User: The target is the polyketide synthase phosphopantetheine-binding domain-containing protein from Streptomyces.

Target sequence: MTVDQAVLDWLNTDPDWDLPETTTDGPLAADVTAPSAATLASASQAEREEIMFEYARAEVARSVGLSPAALDTERTLVSVGVGSMLGCELQYRLRDALGVAPELKEILMAKDTHALAGMLLAQLGYGG

Starting minibinder sequence: PSKEEIIEISLGSLDNKVPYAVIRAIWEYFMRNPEAAQEVARLIKKIAEENKEEEGEEAEAKKLFLRLFAKDLEKIVEEAERQ

This is the structural model for those sequences.
């Protein structure tokens, strides 16, 4: 069974489900700027790690309603408040901004914010 | 869709099999239908108990997702009861 197709069919035929109106992902109040491909390509590996860590910290903090400085980056993403819904939303934003994202299970099992940054770098081809 | 099907669809998020727009529609449905959220949360807990002996990385991911999903649904119910 193709889950994606069946779900799309349900959304189109079930009157109890409201489809989102034309999606306008307007600026969020706490927009986070992803590093560009050019910036990452010209950076050293140590610089890539720092740049991606700062981006990951900002995105996780936004997901749970904290400033980046307030986020405890040493805790698991789940323990700082990333649940199933916020995890899906985080994955979407990462994929939208960078073109890549970890699978949801990897986000929910990430040991800390550094692990998330490392997974993103690996998917962009800068892994170690 | 049945409650079991909604749970199965939501689990597809673990493997990128479900578009985010669909997941969001499911959550908006529960926000409008807290009785359904309560019933699905109860069903999720039953499924998790039935599978608690399953081992392996994939089984642990499913159990984690289900636990967090049920907690999200319970928050929806709690918010609705406060209003």
């Amino acid at each position: 069974m193709t889950v994606d197709q069946a779900v799309l069919d349900w959304l189109n035929t079930d009157p109890d489900w409201d489809l989102p109106e034309t999606t306008t992902d307007g600026p969020l109040a706490a927009d986070v700027t992803a590093p560009s491909a050019a910036t990452l390509a010209s950076a050293s590996q140590a610089e890539r790690e720092e740049i991606m860590f700062e981006y990951a910290r900002a995105e996780v903090a936004r997901s749970v309603g904290l400033s980046p400085a307030a986020l405890d980056t040493e805790r698991t993403l789940v323990s700082v408040g990333v649940g199933s819904m916020l995890g899906c939303e985080l994955q979407y934003r990462l994929r939208d901004a960078l073109g890549v994202a970890p699978e949801l299970k990897e986000i929910l099992m990430a040991k800390d914010t550094h692990a998330l940054a490392g997974m993103l770098l690996a998917q962009l081809g800068y892994g170690g | 869709p049945s409650k079991e099907e909604i749970i199965e669809i939501s689990l597809g998020s673990l493997d990128n099999k479900v578009p985010y727009a669909v997941i969001r529609a499911i959550w908006e449905y529960f926000m409008r239908n807290p009785e359904a959220a309560q019933e699905v949360a109860r069903l999720i807990k039953k499924i998790a108990e039935e599978n608690k002996e399953e081992e392996g990385e994939e089984a642990e991911a499913k159990k984690l997702f289900l636990r967090l999903f049920a907690k999200d649904l319970e928050k929806i119910v709690e918010e609705a009861e406060r209003q």

Reply: All structures and binding effects here are computed predictions, not measurements.

User: The first candidate combines L14W, Y20S, F65I and F69L. What happens?

Reply: Binder L14 lies against target L104 and K105, and binder Y20 against target M85, C88, E89 and Y92. Binder F65 contacts target S84, L104 and L108, and both replaced phenylalanines hydrogen-bond to that serine through their backbones. Predicted affinity decreases sharply. No reliable pose emerges, so the contacts cannot show which substitution is responsible.

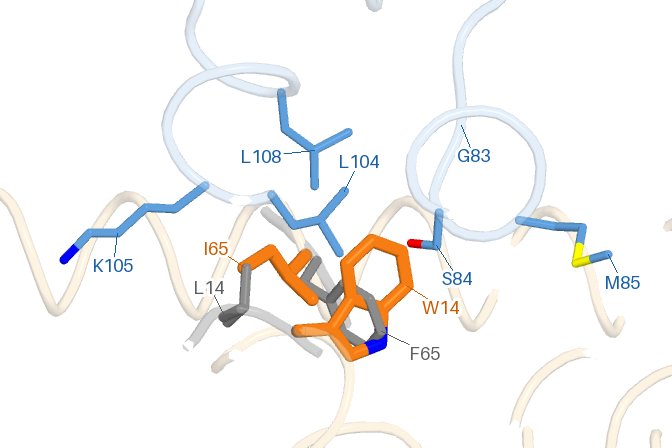
L14W and F65I are overlaid on the earlier pose near target G83, S84, M85, L104, K105 and L108, with old side chains gray, new ones orange and target residues blue. The close-ups each come from a single predicted structure, whose polar contacts are dashed; the text counts only contacts that most of the models share.

User: What about V18Y with F69E?

Reply: Binder loop residue V18 grazes target V3 and D4, while binder F69 has its backbone bond to target S84. The pair decreases predicted affinity. The tyrosine finds no lasting partner, and the glutamate hydrogen-bonds to target S84. The pose shifts and loses some packing on target L104, K105 and L108, which may outweigh the new polar contacts.

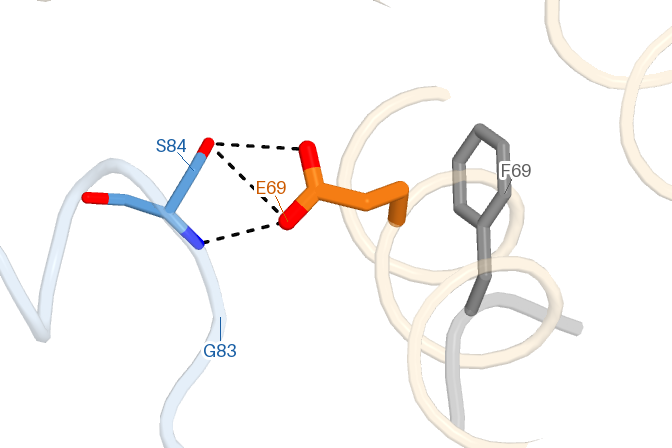
F69E is shown beside target G83 and S84.

User: And R32N alone?

Reply: R32, in the binder's second helix, only brushes target D18. Predicted affinity is essentially unchanged. The pose shifts and the asparagine makes no consistent contact, suggesting that the arginine contributes little.

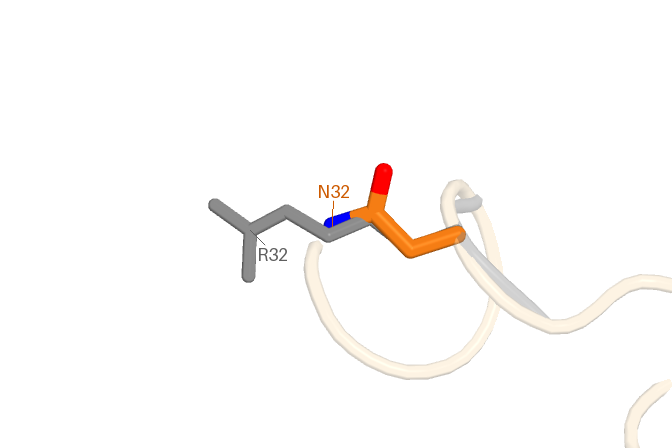
R32N is shown with the old binder overlaid on the new pose and no target residue close enough to draw.

User: How do S13M and V22P fare?

Reply: Binder S13 lightly touches target C88, Q91 and L104, and binder V22 rests on target V7 and L11. Here predicted affinity decreases. In a shifted pose, the methionine meets target C88, but the proline loses the valine's contacts. Proline may also disturb the second helix, though its effect is not isolated.

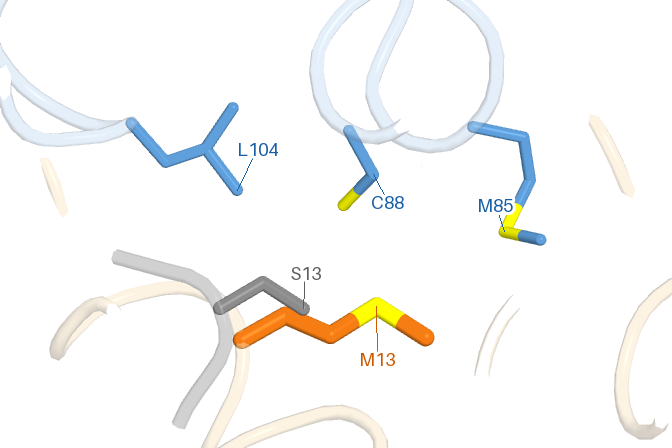
S13M appears near target M85, C88 and L104, with the old binder overlaid on the new pose.

User: What do I9V and D15S do?

Reply: In the binder's first helix, I9 touches target V3 and V7, while binder D15 has no stable partner. Predicted affinity stays about level. Valine keeps the same hydrophobic contacts, which probably explains the tolerance, and serine remains unengaged. The starting sequence is still the best design so far.

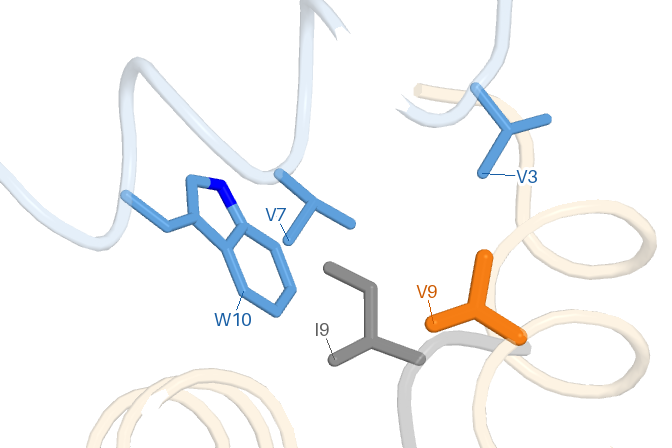
I9V is shown with target V3, V7 and W10.

User: What happens with E74M?

Reply: E74, in the binder's fourth helix, makes no steady contact with the target. Predicted affinity increases greatly, making this the best design so far. Methionine settles against target V7, L8 and L11, a hydrophobic helix face that likely suits it much better than a charged glutamate. The pose also shifts, bringing the binder's third helix against target M1 and T2.

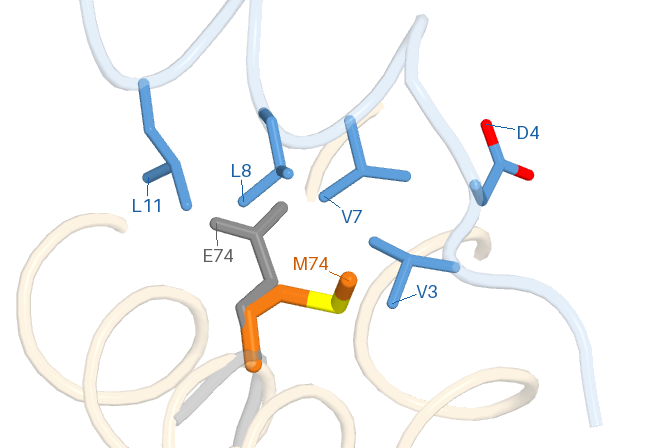
E74M appears near target V3, D4, V7, L8 and L11, with the old binder overlaid on the new pose.

User: With E74M carried forward, what about S10M and W27F?

Reply: Binder S10 has no regular partner, and binder W27, in the second helix, leans on target M85. Predicted affinity increases, so both substitutions join the best design so far. The methionine stays unengaged, phenylalanine keeps the contact with target M85, and hydrogen bonds around target S84 rearrange. The smaller ring may fit better, but neither substitution can take sole credit.

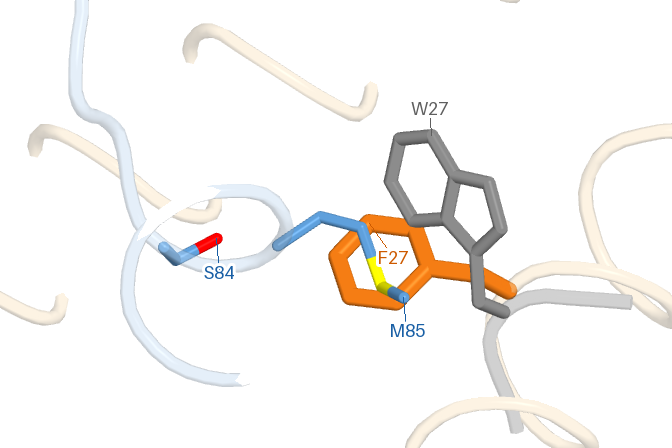
W27F is shown beside target S84 and M85.

User: The next candidate has I23Y, R42S, I44V and A48P. How does it compare?

Reply: Binder I23 contacts target C88, and binder R42 forms a salt bridge with target D4. Binder A48 sits against target W10, which binder I44 just grazes. There is a large decrease in predicted affinity. Tyrosine gains hydrogen bonds to target S84 and M85, but serine trades the salt bridge for a hydrogen bond, and valine and proline only skim the tryptophan. The lost charge pair and a proline within the third helix are plausible causes.

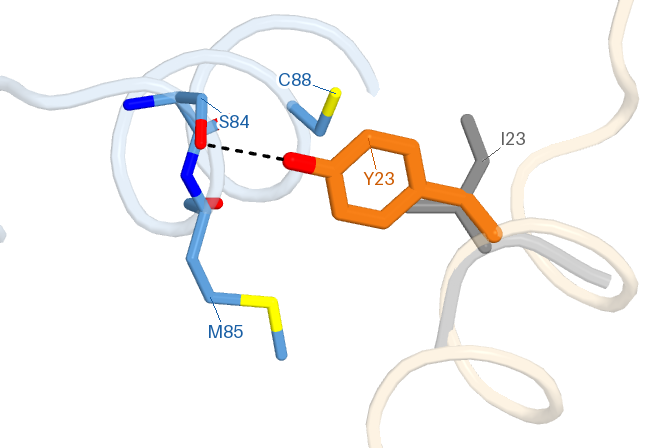
I23Y is shown with target S84, M85 and C88.

User: And A48I by itself?

Reply: This replaces the small binder side chain facing target W10. Predicted affinity decreases. Isoleucine still touches that ring, while binder A70 loses contact with it. Since the proline candidate also fares poorly, the site may prefer alanine for its small size and ease in forming a helix.

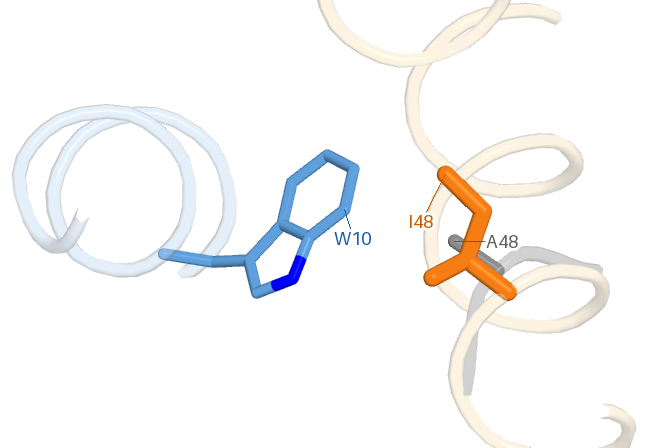
A48I is shown against target W10.

User: What does E78L change?

Reply: E78, in the binder's fourth helix, lies against target L8. Predicted affinity hardly moves, and the substitution is not kept. Leucine reaches target V3 as well as L8, but binder V77 loses its own contact with that valine, so the changes may cancel.

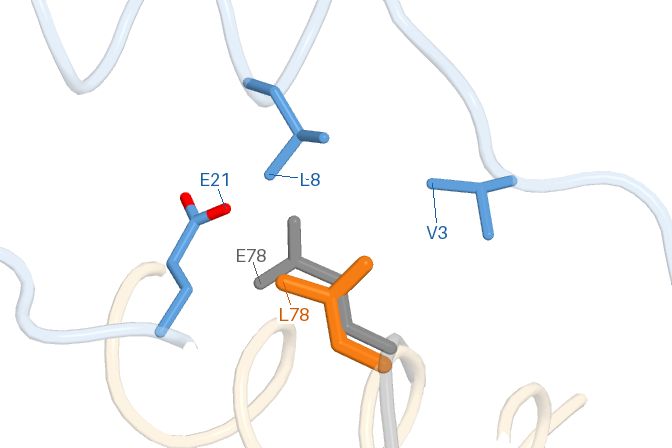
E78L appears with target V3, L8 and E21.

User: How about E35F with L64A?

Reply: Binder E35 touches target M1, and binder L64, in the fourth helix, spans target W17 and L108. Together the substitutions decrease predicted affinity substantially. Phenylalanine retains the contact with target M1, whereas alanine reaches only target W17. Lost hydrophobic packing is a likely cause, although this pair cannot establish that.

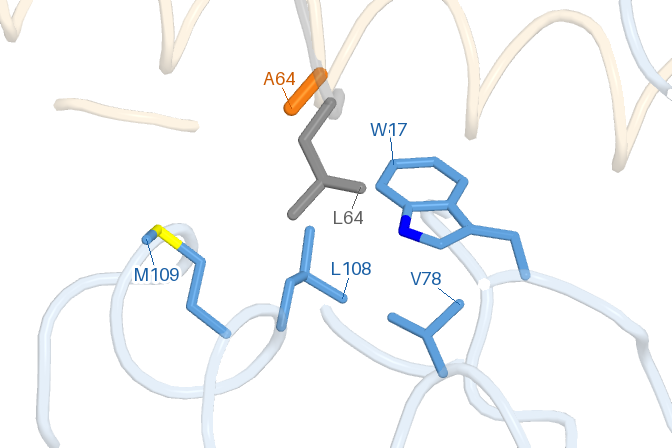
L64A is shown among target W17, V78, L108 and M109.

User: What comes of K45I and E81A?

Reply: Binder K45 lies along target A6, V7 and W10, and binder E81 touches target V3. Predicted affinity is about the same, so neither is carried forward from this candidate. Isoleucine keeps target V7 and W10, alanine makes only glancing contacts, and binder E49 gains a hydrogen bond to target W10. Binder position 45 seems to need nonpolar contact more than charge.

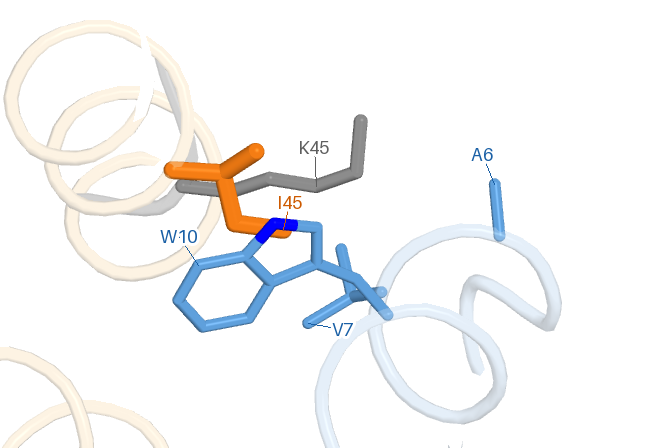
K45I is shown beside target A6, V7 and W10.

User: And R42K with M74I?

Reply: Binder R42 pairs with target D4, while binder M74 covers target V7, L8 and L11. No clear change in predicted affinity follows, and the best design so far stands. Lysine touches target D4 and V7 without a salt bridge, and isoleucine contacts target V3, V7 and L11. Keeping a positive charge and an aliphatic side chain may be enough.

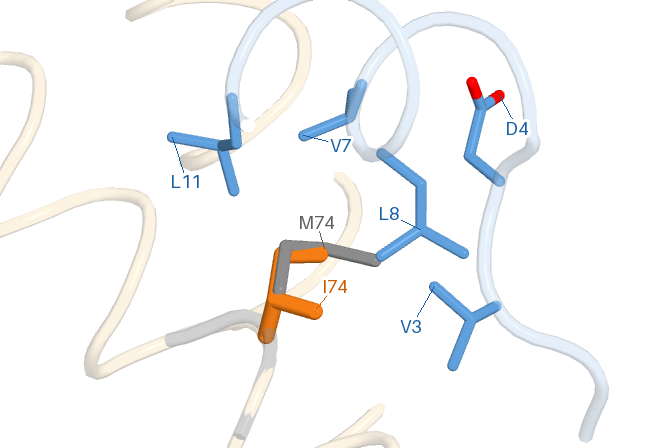
M74I appears with target V3, D4, V7, L8 and L11.

User: What does L64V do alone?

Reply: The binder's leucine bridges target W17 and L108. Predicted affinity decreases steeply. Like alanine, valine keeps the tryptophan contact but misses target L108. This substitution isolates the position, and suggests that leucine's reach is what matters.

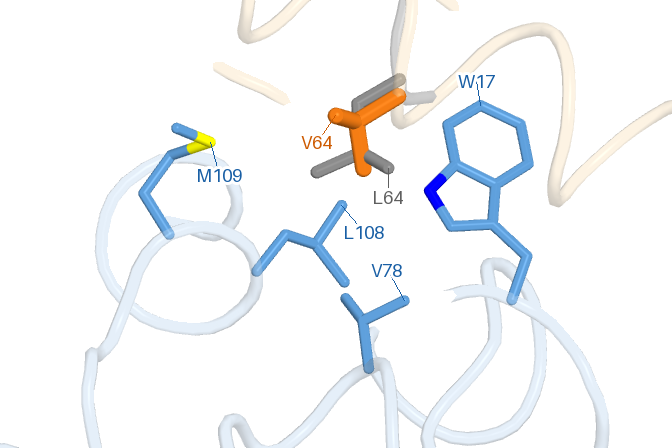
L64V is shown among target W17, V78, L108 and M109.

User: How do N16G and F65I turn out?

Reply: Binder loop residue N16 hydrogen-bonds to target Q91 and R95, and binder F65 rests on target S84, L104 and L108. The result is a large decrease in predicted affinity. Glycine gives up those bonds and merely grazes target E103, while isoleucine misses target L104. Either loss could contribute, as could a more flexible loop.

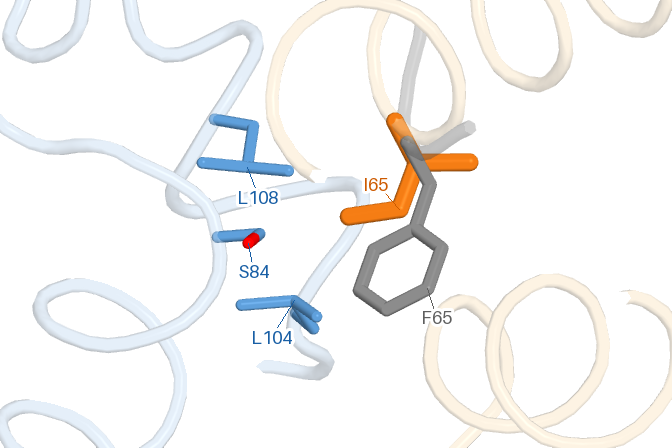
F65I is shown with target S84, L104 and L108.

User: What about L14F, Y20F, R67T and A80L?

Reply: Binder L14 contacts target L104 and K105, and binder Y20 contacts target C88, E89 and Y92. Binder R67 lies across target W10, L11 and W17, hydrogen-bonding to target T13 and the nearby backbone. Binder A80 brushes target M1. Predicted affinity decreases markedly. Both phenylalanines keep their predecessors' partners, and the new leucine is unengaged. Threonine touches target W10 and W17 but loses arginine's hydrogen bonds, making it a likely though unproven cause.

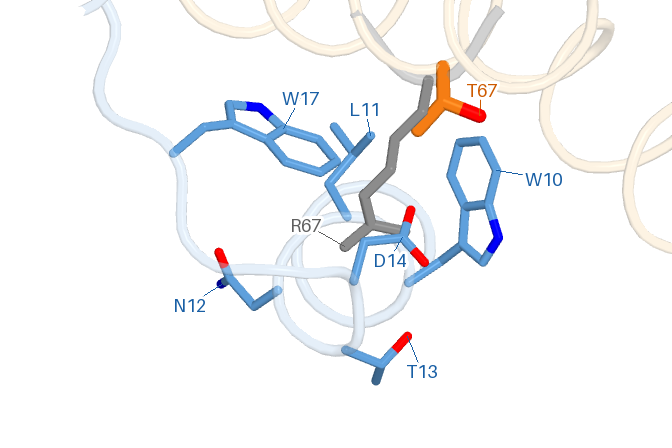
R67T appears near target W10, L11, N12, T13, D14 and W17.

User: And F65E with K71R?

Reply: Binder F65 sits on target S84, L104 and L108. Binder K71 touches target L11 and hydrogen-bonds to the backbone of target W17. This candidate decreases predicted affinity. Glutamate bonds to target S84 but leaves the leucines, and arginine keeps only the contact with target L11. A charged group is probably a poor replacement for a ring beside leucines, though the lost backbone bond may also count.

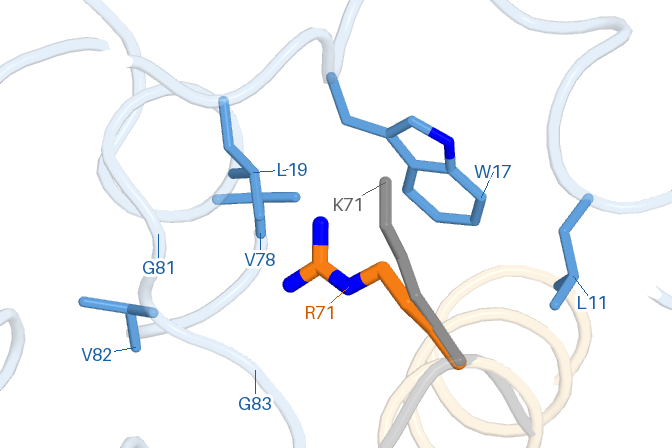
K71R is shown near target L11, W17, L19, V78, G81, V82 and G83.

User: What follows from R42E, M74F, K75E and E81S?

Reply: Binder R42 forms the salt bridge to target D4, and binder M74 covers target V7, L8 and L11. Binder K75 skims target L19, and binder E81 touches target V3. Predicted affinity decreases by a wide margin. Binder E42 now faces a like charge on target D4, phenylalanine contacts target V3 and L11, and the other new residues make little or no contact. Repulsion and poorer packing could both be involved.

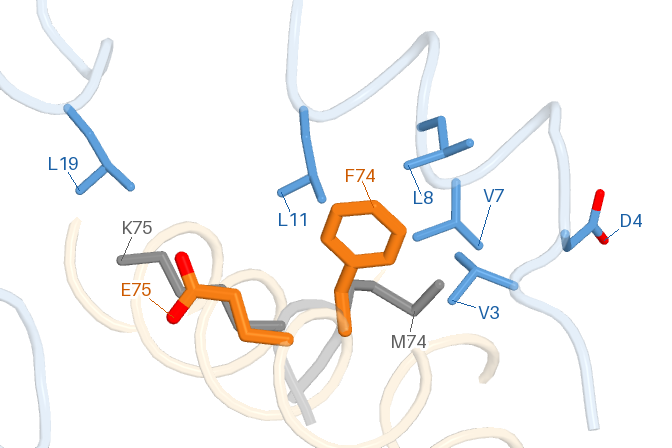
M74F and K75E appear with target V3, D4, V7, L8, L11 and L19.

User: How does a candidate with I23E, K45I, K62R and K71Q fare?

Reply: Binder I23 touches target C88, and binder K45 lies along target A6, V7 and W10. Binder K62 has no steady partner, while binder K71 meets target L11 and the backbone of target W17. Predicted affinity increases, and this becomes the best design so far. Glutamate still contacts target C88, isoleucine covers target V7 and W10, arginine stays unengaged, and glutamine rests on target L11 and W17. Binder L14 also gains a backbone hydrogen bond with target K105. K45I appears in an earlier neutral pair, so the other substitutions may matter, but the contacts offer no clear explanation.

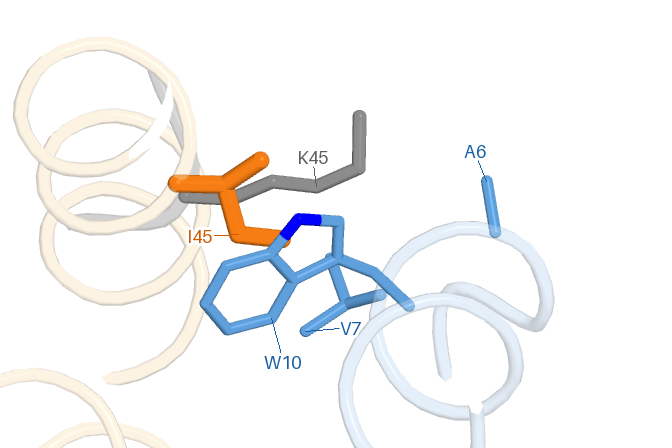
K45I is shown against target A6, V7 and W10.

User: Which design is best overall?

Reply: It is the one carrying S10M, I23E, W27F, K45I, K62R, K71Q and E74M. Its predicted affinity is far higher than at the start, and its interface is modelled with confidence.

Final sequence: PSKEEIIEIMLGSLDNKVPYAVERAIFEYFMRNPEAAQEVARLIIKIAEENKEEEGEEAEARKLFLRLFAQDLMKIVEEAERQ

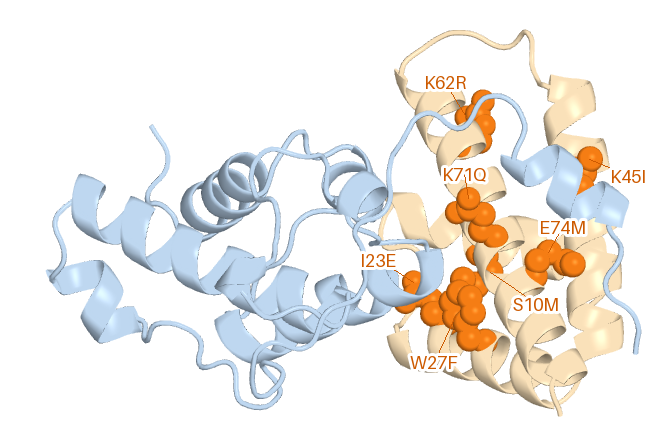
The whole final complex shows the target in pale blue and the binder in pale orange, with side chains that differ from the start as orange spheres.

User: What does this target want from a binder?

Reply: The predictions favor hydrophobic packing from the binder's fourth helix. The clearest evidence is for methionine at binder position 74, against target V7, L8 and L11, and leucine at binder position 64, long enough to reach target L108. Isoleucine also seems tolerated at 74. In the third helix, binder position 48 favors a small alanine against target W10.

Combined substitutions give less certain support to an aromatic ring at binder position 65 near target L104, and a positive charge at binder position 42 opposite target D4. They also suggest keeping the hydrogen bonds from binder R67 to the backbone of target W10 and L11, and from binder N16 to target Q91 and R95.

On the binder, the predictions argue against shortening L64 or enlarging A48 and, more tentatively, against replacing F65, placing an acid at position 42 or introducing prolines within the helices. Extra hydrogen bonds to target S84 do not by themselves ensure higher predicted affinity.